# Minibinder design review: a CBM20 domain-containing protein

The target was a CBM20 domain-containing protein from Gammaproteobacteria.

Target sequence: MPASGRRAGSVVTVIVAKYDVGFGNSLYIRGEGAGLSWDTSVLMKNVENDVWVWTTNEMTEGMVSFKFLINDSTEHWSSGDNLSASAGETTTVSPSF

Starting binder: QEISPEMQEAMERKVEKFNEILESEISEEEKKRKFEEALEKYKKGSKFYKLLEHIYKDIFFNN

Predicted starting complex, target first:
Amino acid sequence: MPASGRRAGSVVTVIVAKYDVGFGNSLYIRGEGAGLSWDTSVLMKNVENDVWVWTTNEMTEGMVSFKFLINDSTEHWSSGDNLSASAGETTTVSPSF
Amino acid sequence: QEISPEMQEAMERKVEKFNEILESEISEEEKKRKFEEALEKYKKGSKFYKLLEHIYKDIFFNN
Repeated sequence: MPASGRRAGSVVTVIVAKYDVGFGNSLYIRGEGAGLSWDTSVLMKNVENDVWVWTTNEMTEGMVSFKFLINDSTEHWSSGDNLSASAGETTTVSPSF
Repeated sequence: QEISPEMQEAMERKVEKFNEILESEISEEEKKRKFEEALEKYKKGSKFYKLLEHIYKDIFFNN
């Protein structure tokens, strides 16, 4: 297996969510594209009290579609329509629940 | 509390720098070293260090 898993022409893509979930809680992301799934959540990395990131180096082009959940609970989806992020960009959002 | 334009731009520039290194014509070993040099400029535990370290580990340690 390649040590990095990176393909030629791949770029780092970042989704930043600004939201204070409160002590003891975590933000998760689900979606389509870059290995995301609507059925299985990915725990986001907490980089500041109210700042959460998801990153991927698997994209070369295209977009991902996504939403967030608090504590991987299907009763606590972020509100609104699905969001999108383009390969190689850092997409920053402030979700509502 | 909305994310500030300054914080958004700062995060974008940091990620863009990493992508510039990835696209350069240097060896993978040199890319790794340049990422490590860039990381050393940030205070450990800061939000930018945590973001960039997360990306660095994803690229070179594939977890």

All structures and binding outcomes described here were computed by a model, and none was measured experimentally.

## The end of helix 3

Step 1 changed binder isoleucine 59 to valine, and the ranking hardly moved. Both side chains rested against target Asn57. Elsewhere, binder Asp58 gained a hydrogen bond to target Thr55, while binder Val15 left target Val12 and binder Glu28 lost its salt bridge to target Arg6. The starting design was kept.

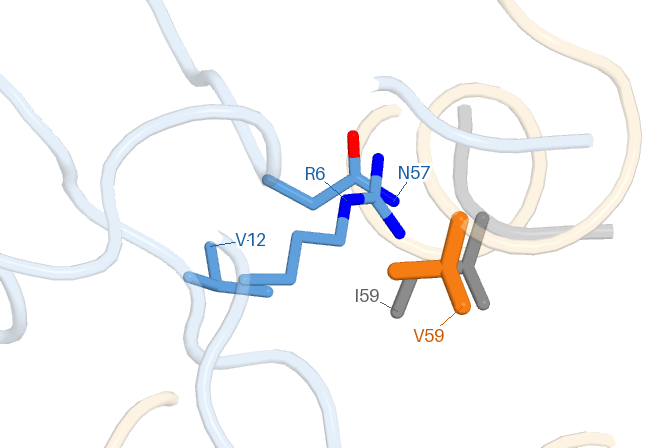
Isoleucine 59 to valine with target Arg6, Val12 and Asn57; close-ups show the old side chain in gray, the new in orange and target residues in blue. Each close-up shows one of several predicted models, with close polar atoms joined by dashes; the text goes by what most predictions agree on, which may be fewer bonds.

Step 2, aspartate 58 to methionine, made the design more likely to bind, by the model. Aspartate had made a backbone hydrogen bond with target Asn57, whereas methionine lay across target Val12, Thr55, Thr56 and Asn57. Its flexible, nonpolar chain probably suited the valine and threonine methyl groups, outweighing polar links lost elsewhere to target Arg6, Lys18 and Thr55. This became the best design so far.

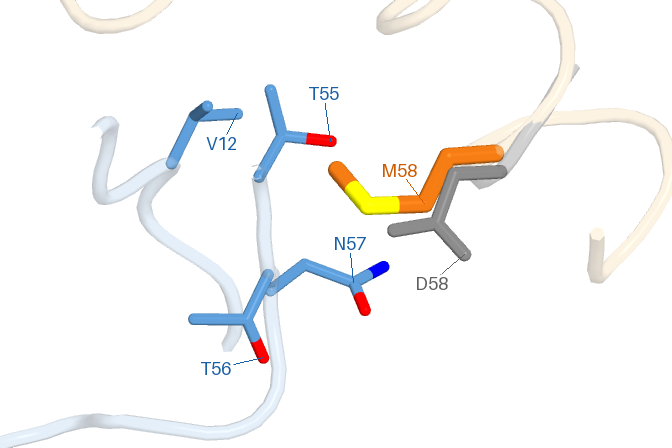
Aspartate 58 to methionine, with target Val12, Thr55, Thr56 and Asn57.

## The contact faces of helices 1 and 3

Step 3 combined glutamate 2 to aspartate, asparagine 19 to tyrosine, lysine 50 to arginine and leucine 51 to asparagine. It ranked far worse, and the model could not place the binder reliably. Binder Asn19 had hydrogen-bonded to the backbone of target Val12, and binder Leu51 had covered target Val53. Losing either interaction could have been costly, but neither mutation was isolated.

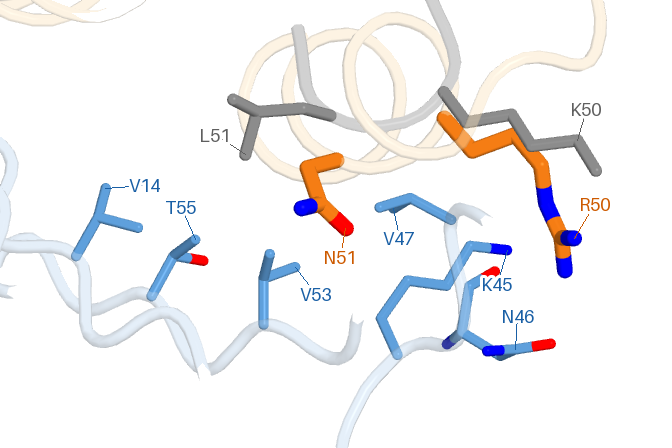
Leucine 51 to asparagine and lysine 50 to arginine, laid onto the earlier pose beside target Lys45, Val47 and Val53.

Step 4 tried isoleucine 59 to valine again, now beside Met58, and it was predicted to be tolerated, without benefit. Either residue only grazed target Val12 and Asn57, which may be why one carbon mattered so little. The mutation was not kept.

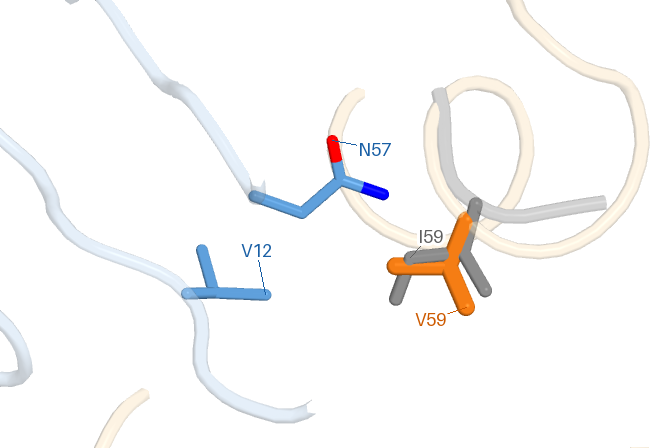
Isoleucine 59 to valine, with target Val12 and Asn57.

Step 5 paired glutamate 2 to glutamine with histidine 54 to glutamine and underperformed badly in silico. Binder Gln2 gained a backbone hydrogen bond to target Lys18. Binder His54 had leaned on target Lys45 and Thr55; glutamine kept the lysine contact but exchanged packing on the threonine for a hydrogen bond.

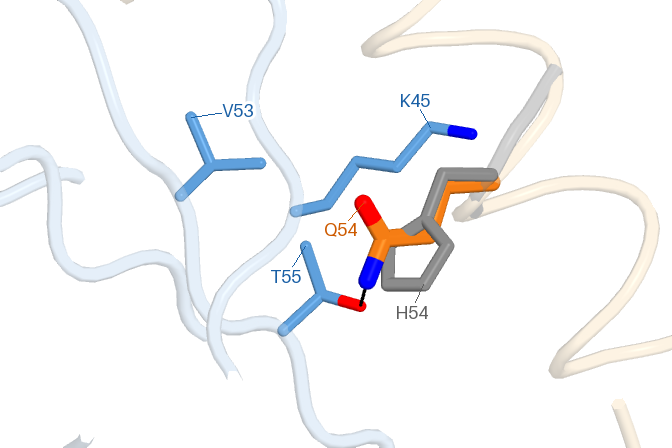
Histidine 54 to glutamine, with target Lys45, Val53 and Thr55.

Step 6 made histidine 54 to glutamine alone, and it too ranked far worse than the best design so far. The same exchange occurred at target Thr55. This mutation was therefore sufficient for a large loss, suggesting that the flat histidine ring supplied a fit that a flexible amide could not, even with a hydrogen bond.

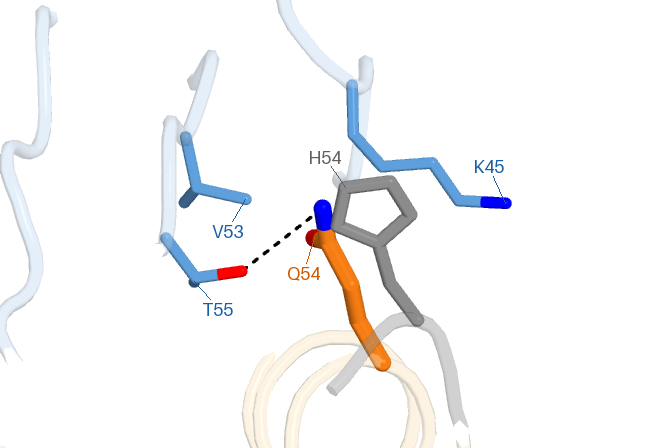
Histidine 54 to glutamine alone, beside target Lys45, Val53 and Thr55.

In step 7, asparagine 19 to phenylalanine and glutamate 23 to tyrosine were together predicted to be severely damaging. No dependable binding position emerged. Binder Glu23 had only brushed target Val11, but Asn19 had sat against target Val11 and Val12 and bonded to the latter's backbone. Phenylalanine lacked the amide for that bond, as had tyrosine in step 3, making position 19 the likelier cause.

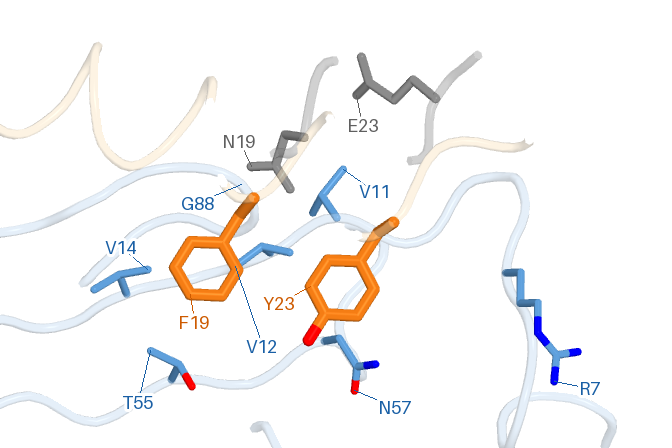
Asparagine 19 to phenylalanine and glutamate 23 to tyrosine, with target residues including Val11, Val12 and Asn57.

## The N-terminal loop and early helix 1

Step 8 changed isoleucine 3 to leucine and glutamate 12 to arginine, and it ranked better. Binder Leu3 still met target Lys18 and Thr92, though a backbone hydrogen bond to target Ser94 disappeared and binder Gln1 gained one to Lys18. Binder Arg12 lay against target Thr90, as glutamate had. These similar contacts did not reveal which mutation helped. Both were carried forward.

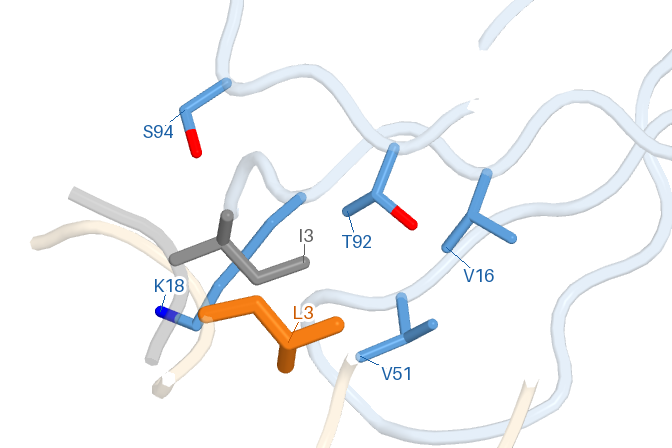
Isoleucine 3 to leucine, with target Val16, Lys18, Val51, Thr92 and Ser94.

Step 9 introduced leucine 3 to asparagine, methionine 11 to phenylalanine, leucine 22 to methionine and glutamate 25 to tyrosine. By the model, binding became far less likely. Binder position 3 still touched target Lys18 and Thr92, position 11 target Val16, and position 22 target Ser10, while position 25 had no lasting partner. The contacts left the drop unexplained.

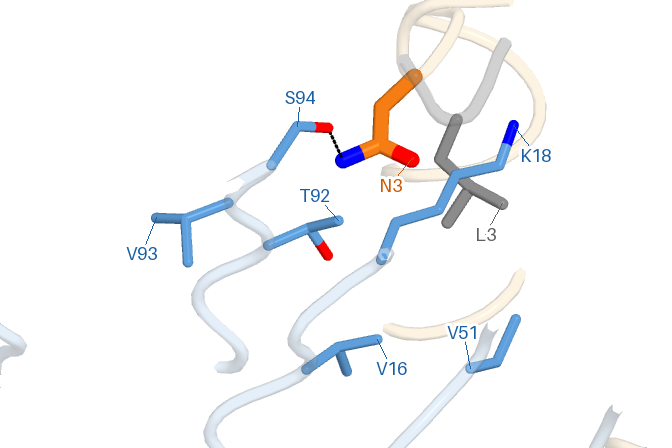
Leucine 3 to asparagine, with target residues including Val16, Lys18 and Thr92.

Step 10, glutamine 8 to arginine with isoleucine 55 to leucine, ranked worse. Binder position 8 stayed on target Thr92, and position 55, in helix 3, stayed on target Val12 and Thr55. With the partners unchanged, the added charge or the altered branching might have been responsible.

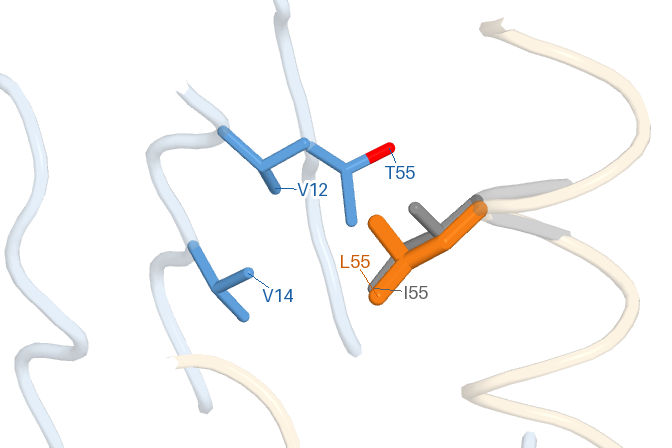
Binder isoleucine 55 to leucine, with target Val12, Val14 and Thr55.

Step 11 combined glutamate 2 to methionine, leucine 3 to alanine, glutamine 8 to tyrosine and serine 46 to threonine. It finished about level with the best design so far and was not adopted. The small Ala3 gave up most of leucine's packing, but binder Tyr8 spread over target Val16, Lys18, Val51 and Thr92, and binder Met2 reached Lys18, perhaps compensating. Binder Thr46 made no consistent contact.

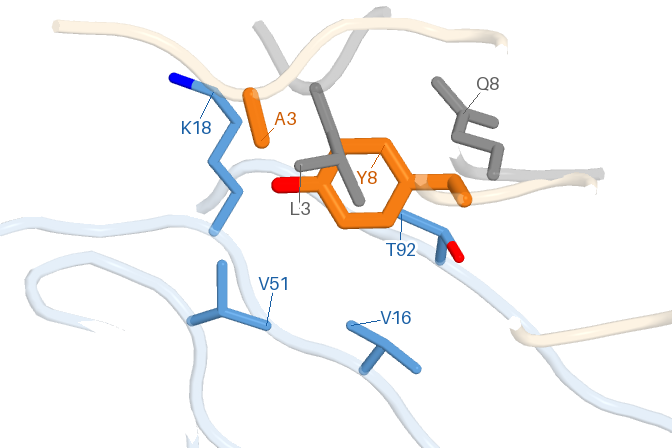
Leucine 3 to alanine and glutamine 8 to tyrosine near target Val16, Lys18, Val51 and Thr92, with the old binder laid onto the new pose.

## The helices over the valine-rich strands

Step 12 made serine 24 to glutamine, lysine 47 to valine, isoleucine 59 to valine and asparagine 62 to glycine, a set predicted to be advantageous. Only position 47 pressed against the target. The binder's new valine remained against target Val47 and Glu48, giving up lysine's salt bridge to Glu48. A compact nonpolar group may have suited that strand, although the peripheral mutations could also have contributed. All four entered the best design so far.

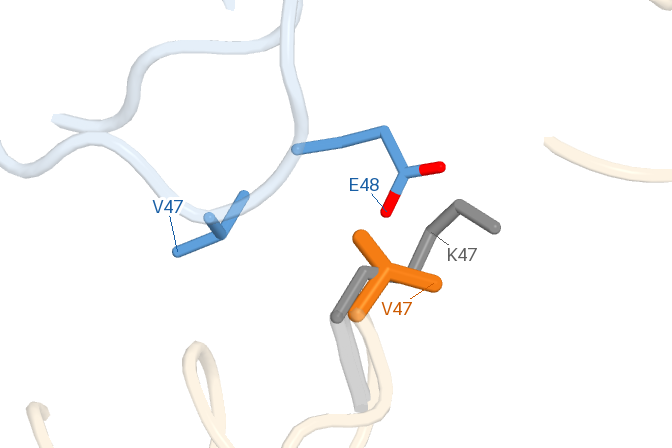
Binder lysine 47 to valine, with target Val47 and Glu48.

Step 13 changed glutamate 20 to isoleucine, leucine 22 to phenylalanine, valine 47 to leucine and leucine 51 to phenylalanine in the binder. The ranking fell sharply. Binder Leu47 kept the same partners, positions 20 and 22 had little or no contact, and Phe51 reached target Val14 as well as Val53. The larger ring may have crowded the interface, but the contacts showed no clear cause.

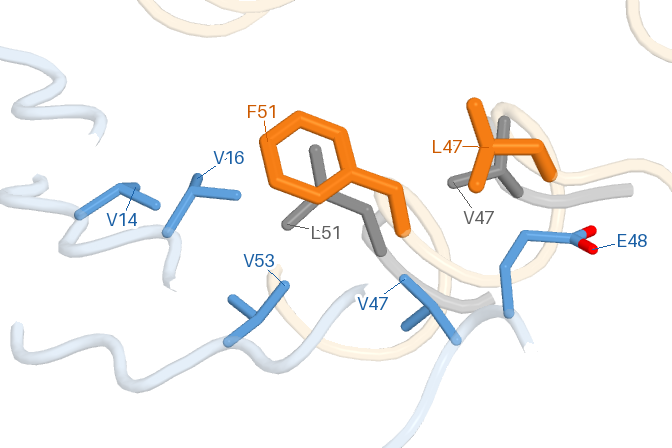
Binder leucine 51 to phenylalanine and valine 47 to leucine, with target Val14, Val16, Val47, Glu48 and Val53.

Step 14, isoleucine 55 to serine alone, underperformed in silico. Isoleucine had nestled against target Val12 and Thr55, which serine scarcely reached. Binder His54 also lost its packing on Thr55, and binder Met58 on Val12. A substantial nonpolar side chain here seemed to help seat the neighbouring residues of helix 3.

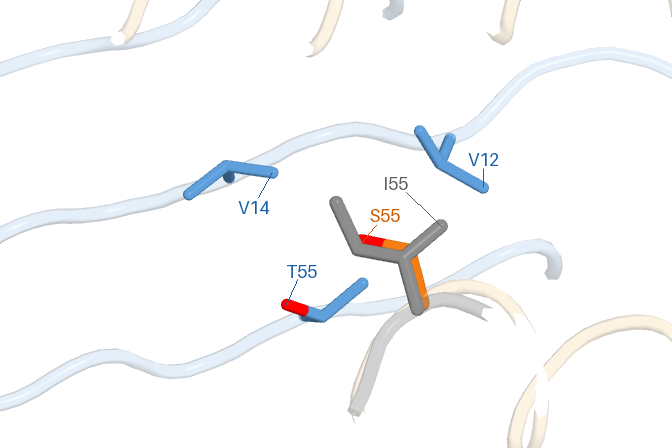
Binder isoleucine 55 to serine, with target Val12, Val14 and Thr55.

Step 15 reverted leucine 3 to isoleucine and binder valine 47 to lysine, and added leucine 52 to phenylalanine and histidine 54 to isoleucine. It ranked far worse. The reverted positions kept their partners, and binder Phe52 had no stable one. Binder Ile54 held target Lys45 but lost the packing on Thr55, echoing glutamine and again suggesting a need for histidine. Binder Met11, Arg12 and Ile55 also lost contacts.

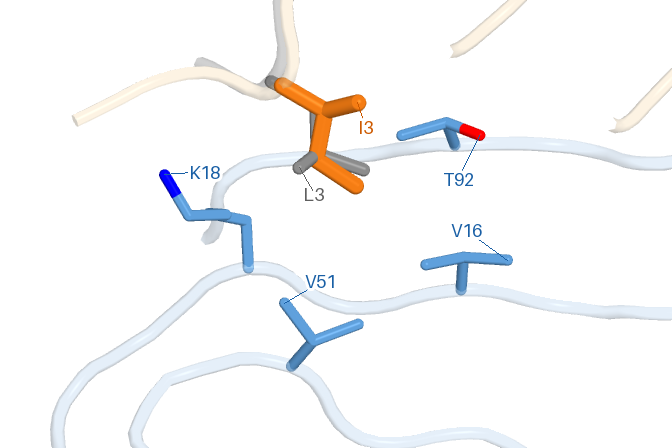
Leucine 3 to isoleucine, with target Val16, Lys18, Val51 and Thr92.

Step 16 brought together arginine 12 to leucine, valine 15 to tryptophan, glutamate 16 to aspartate and valine 59 to alanine. The model found this variant much less likely to bind and gave it no reliable placement. Binder Arg12 had rested on target Thr90, and binder Val15 on target Val14. Tryptophan was plausibly too large for the latter site, though aspartate might also have weakened helix 1.

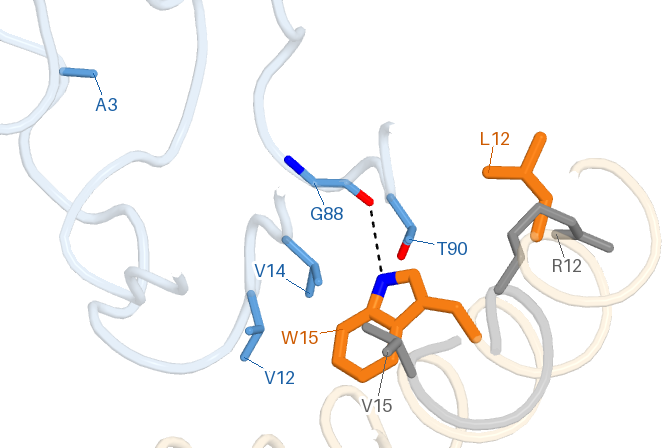
Valine 15 to tryptophan and arginine 12 to leucine, with target residues including Val12, Val14 and Thr90.

Step 17, leucine 3 to isoleucine with leucine 51 to isoleucine, was predicted to be damaging. The binder shifted, with Ile3 moving onto target Val51 and making a backbone hydrogen bond to target Lys18, and Ile51 touching target Val47 as well as Val53. Binder Met11 left target Val16, and binder Glu2 approached the like charge of target Asp50. Branching alone apparently disturbed the fit, though either position could have been responsible.

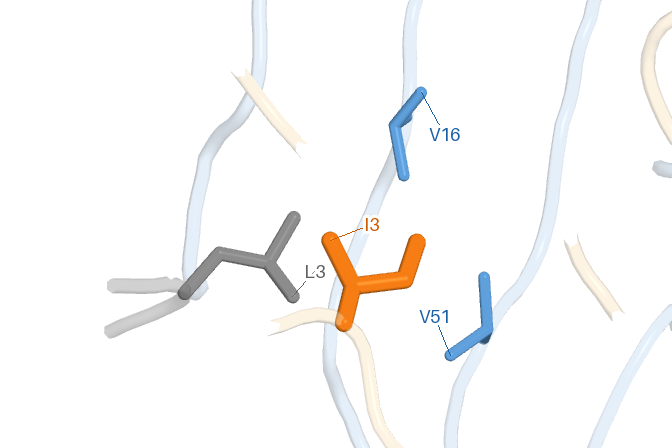
Leucine 3 to isoleucine near target Val16 and Val51, with the old binder laid onto the new pose.

Step 18 paired leucine 22 to arginine with leucine 51 to phenylalanine and greatly underperformed in silico. Binder Arg22 hydrogen-bonded to target Ser10 and Asn57, where leucine had only skimmed the surface. Binder Phe51 again spanned target Val14 and Val53, while binder Met11 lost target Val16 and binder Ile55 lost target Thr55. This strengthened the suspicion that the ring was too bulky, without isolating it.

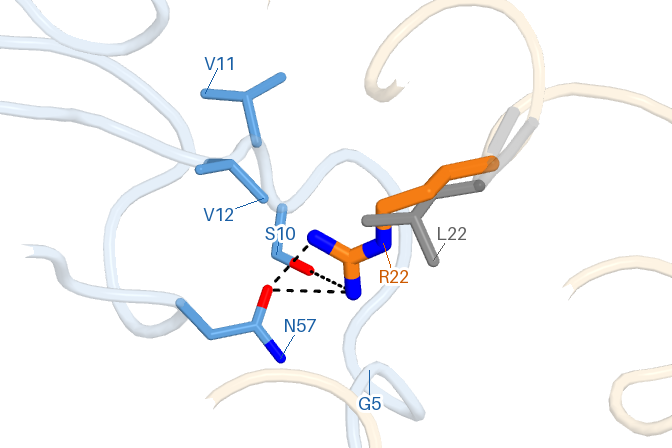
Leucine 22 to arginine, with target residues including Ser10, Val11, Val12 and Asn57.

Step 19 changed leucine 51 to serine and methionine 58 to lysine, and it ranked far worse. Binder Ser51 hardly reached target Val53, and of methionine's partners, binder Lys58 retained only target Thr55. Both mutations withdrew nonpolar cover from target valines, a likely reason for the loss.

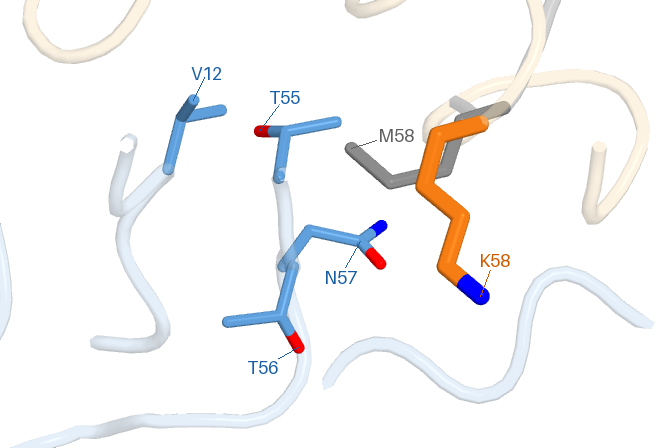
Methionine 58 to lysine, with target Val12, Thr55, Thr56 and Asn57.

## The whole interface

The best design overall came from step 12. It ranked far better than the start, and its interface was predicted with confidence. It carried aspartate 58 to methionine, both mutations from step 8 and all four from step 12.

Final binder: QELSPEMQEAMRRKVEKFNEILEQEISEEEKKRKFEEALEKYKKGSVFYKLLEHIYKMVFFGN

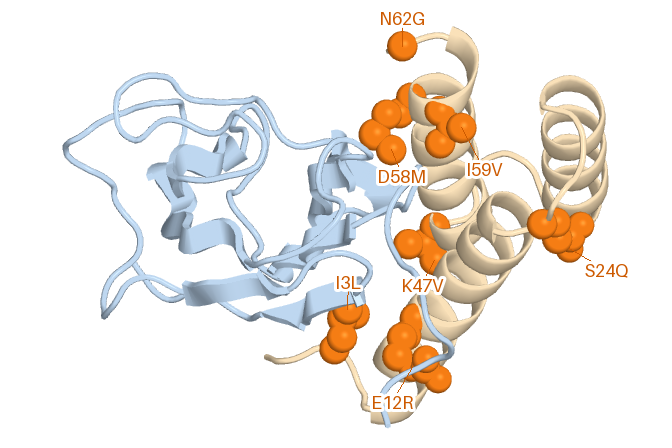
The final complex, with the target in pale blue, the binder in pale orange and side chains that differ from the start as orange spheres.

The predictions favored a binder that covered the target's valine-rich strands with closely fitted, mostly nonpolar side chains. On helix 3, that meant Leu51 on target Val53, the His54 ring on target Lys45 and Thr55, Ile55 on target Val12 and Thr55, and the long Met58 reaching from target Val12 to Asn57. Single mutations supported the choices at positions 54, 55 and 58. Binder position 47 did not need its salt bridge, and position 59 accepted isoleucine or valine.

On helix 1, the favored design placed Met11 on target Val16, a small Val15 on target Val14, and the Asn19 amide on the backbone of target Val12. Binder Leu3, against target Lys18 and Thr92, and binder Arg12, against target Thr90, were favored as a pair. These preferences were less certain because they came from combined mutations.

The predictions argued against replacing binder His54 with glutamine or shrinking Ile55 to serine and, more tentatively, against aromatic rings at positions 15, 19 and 51, small polar residues at 51 and lysine at 58. Extra hydrogen bonds or salt bridges did not rescue variants that disturbed the packing over the strands.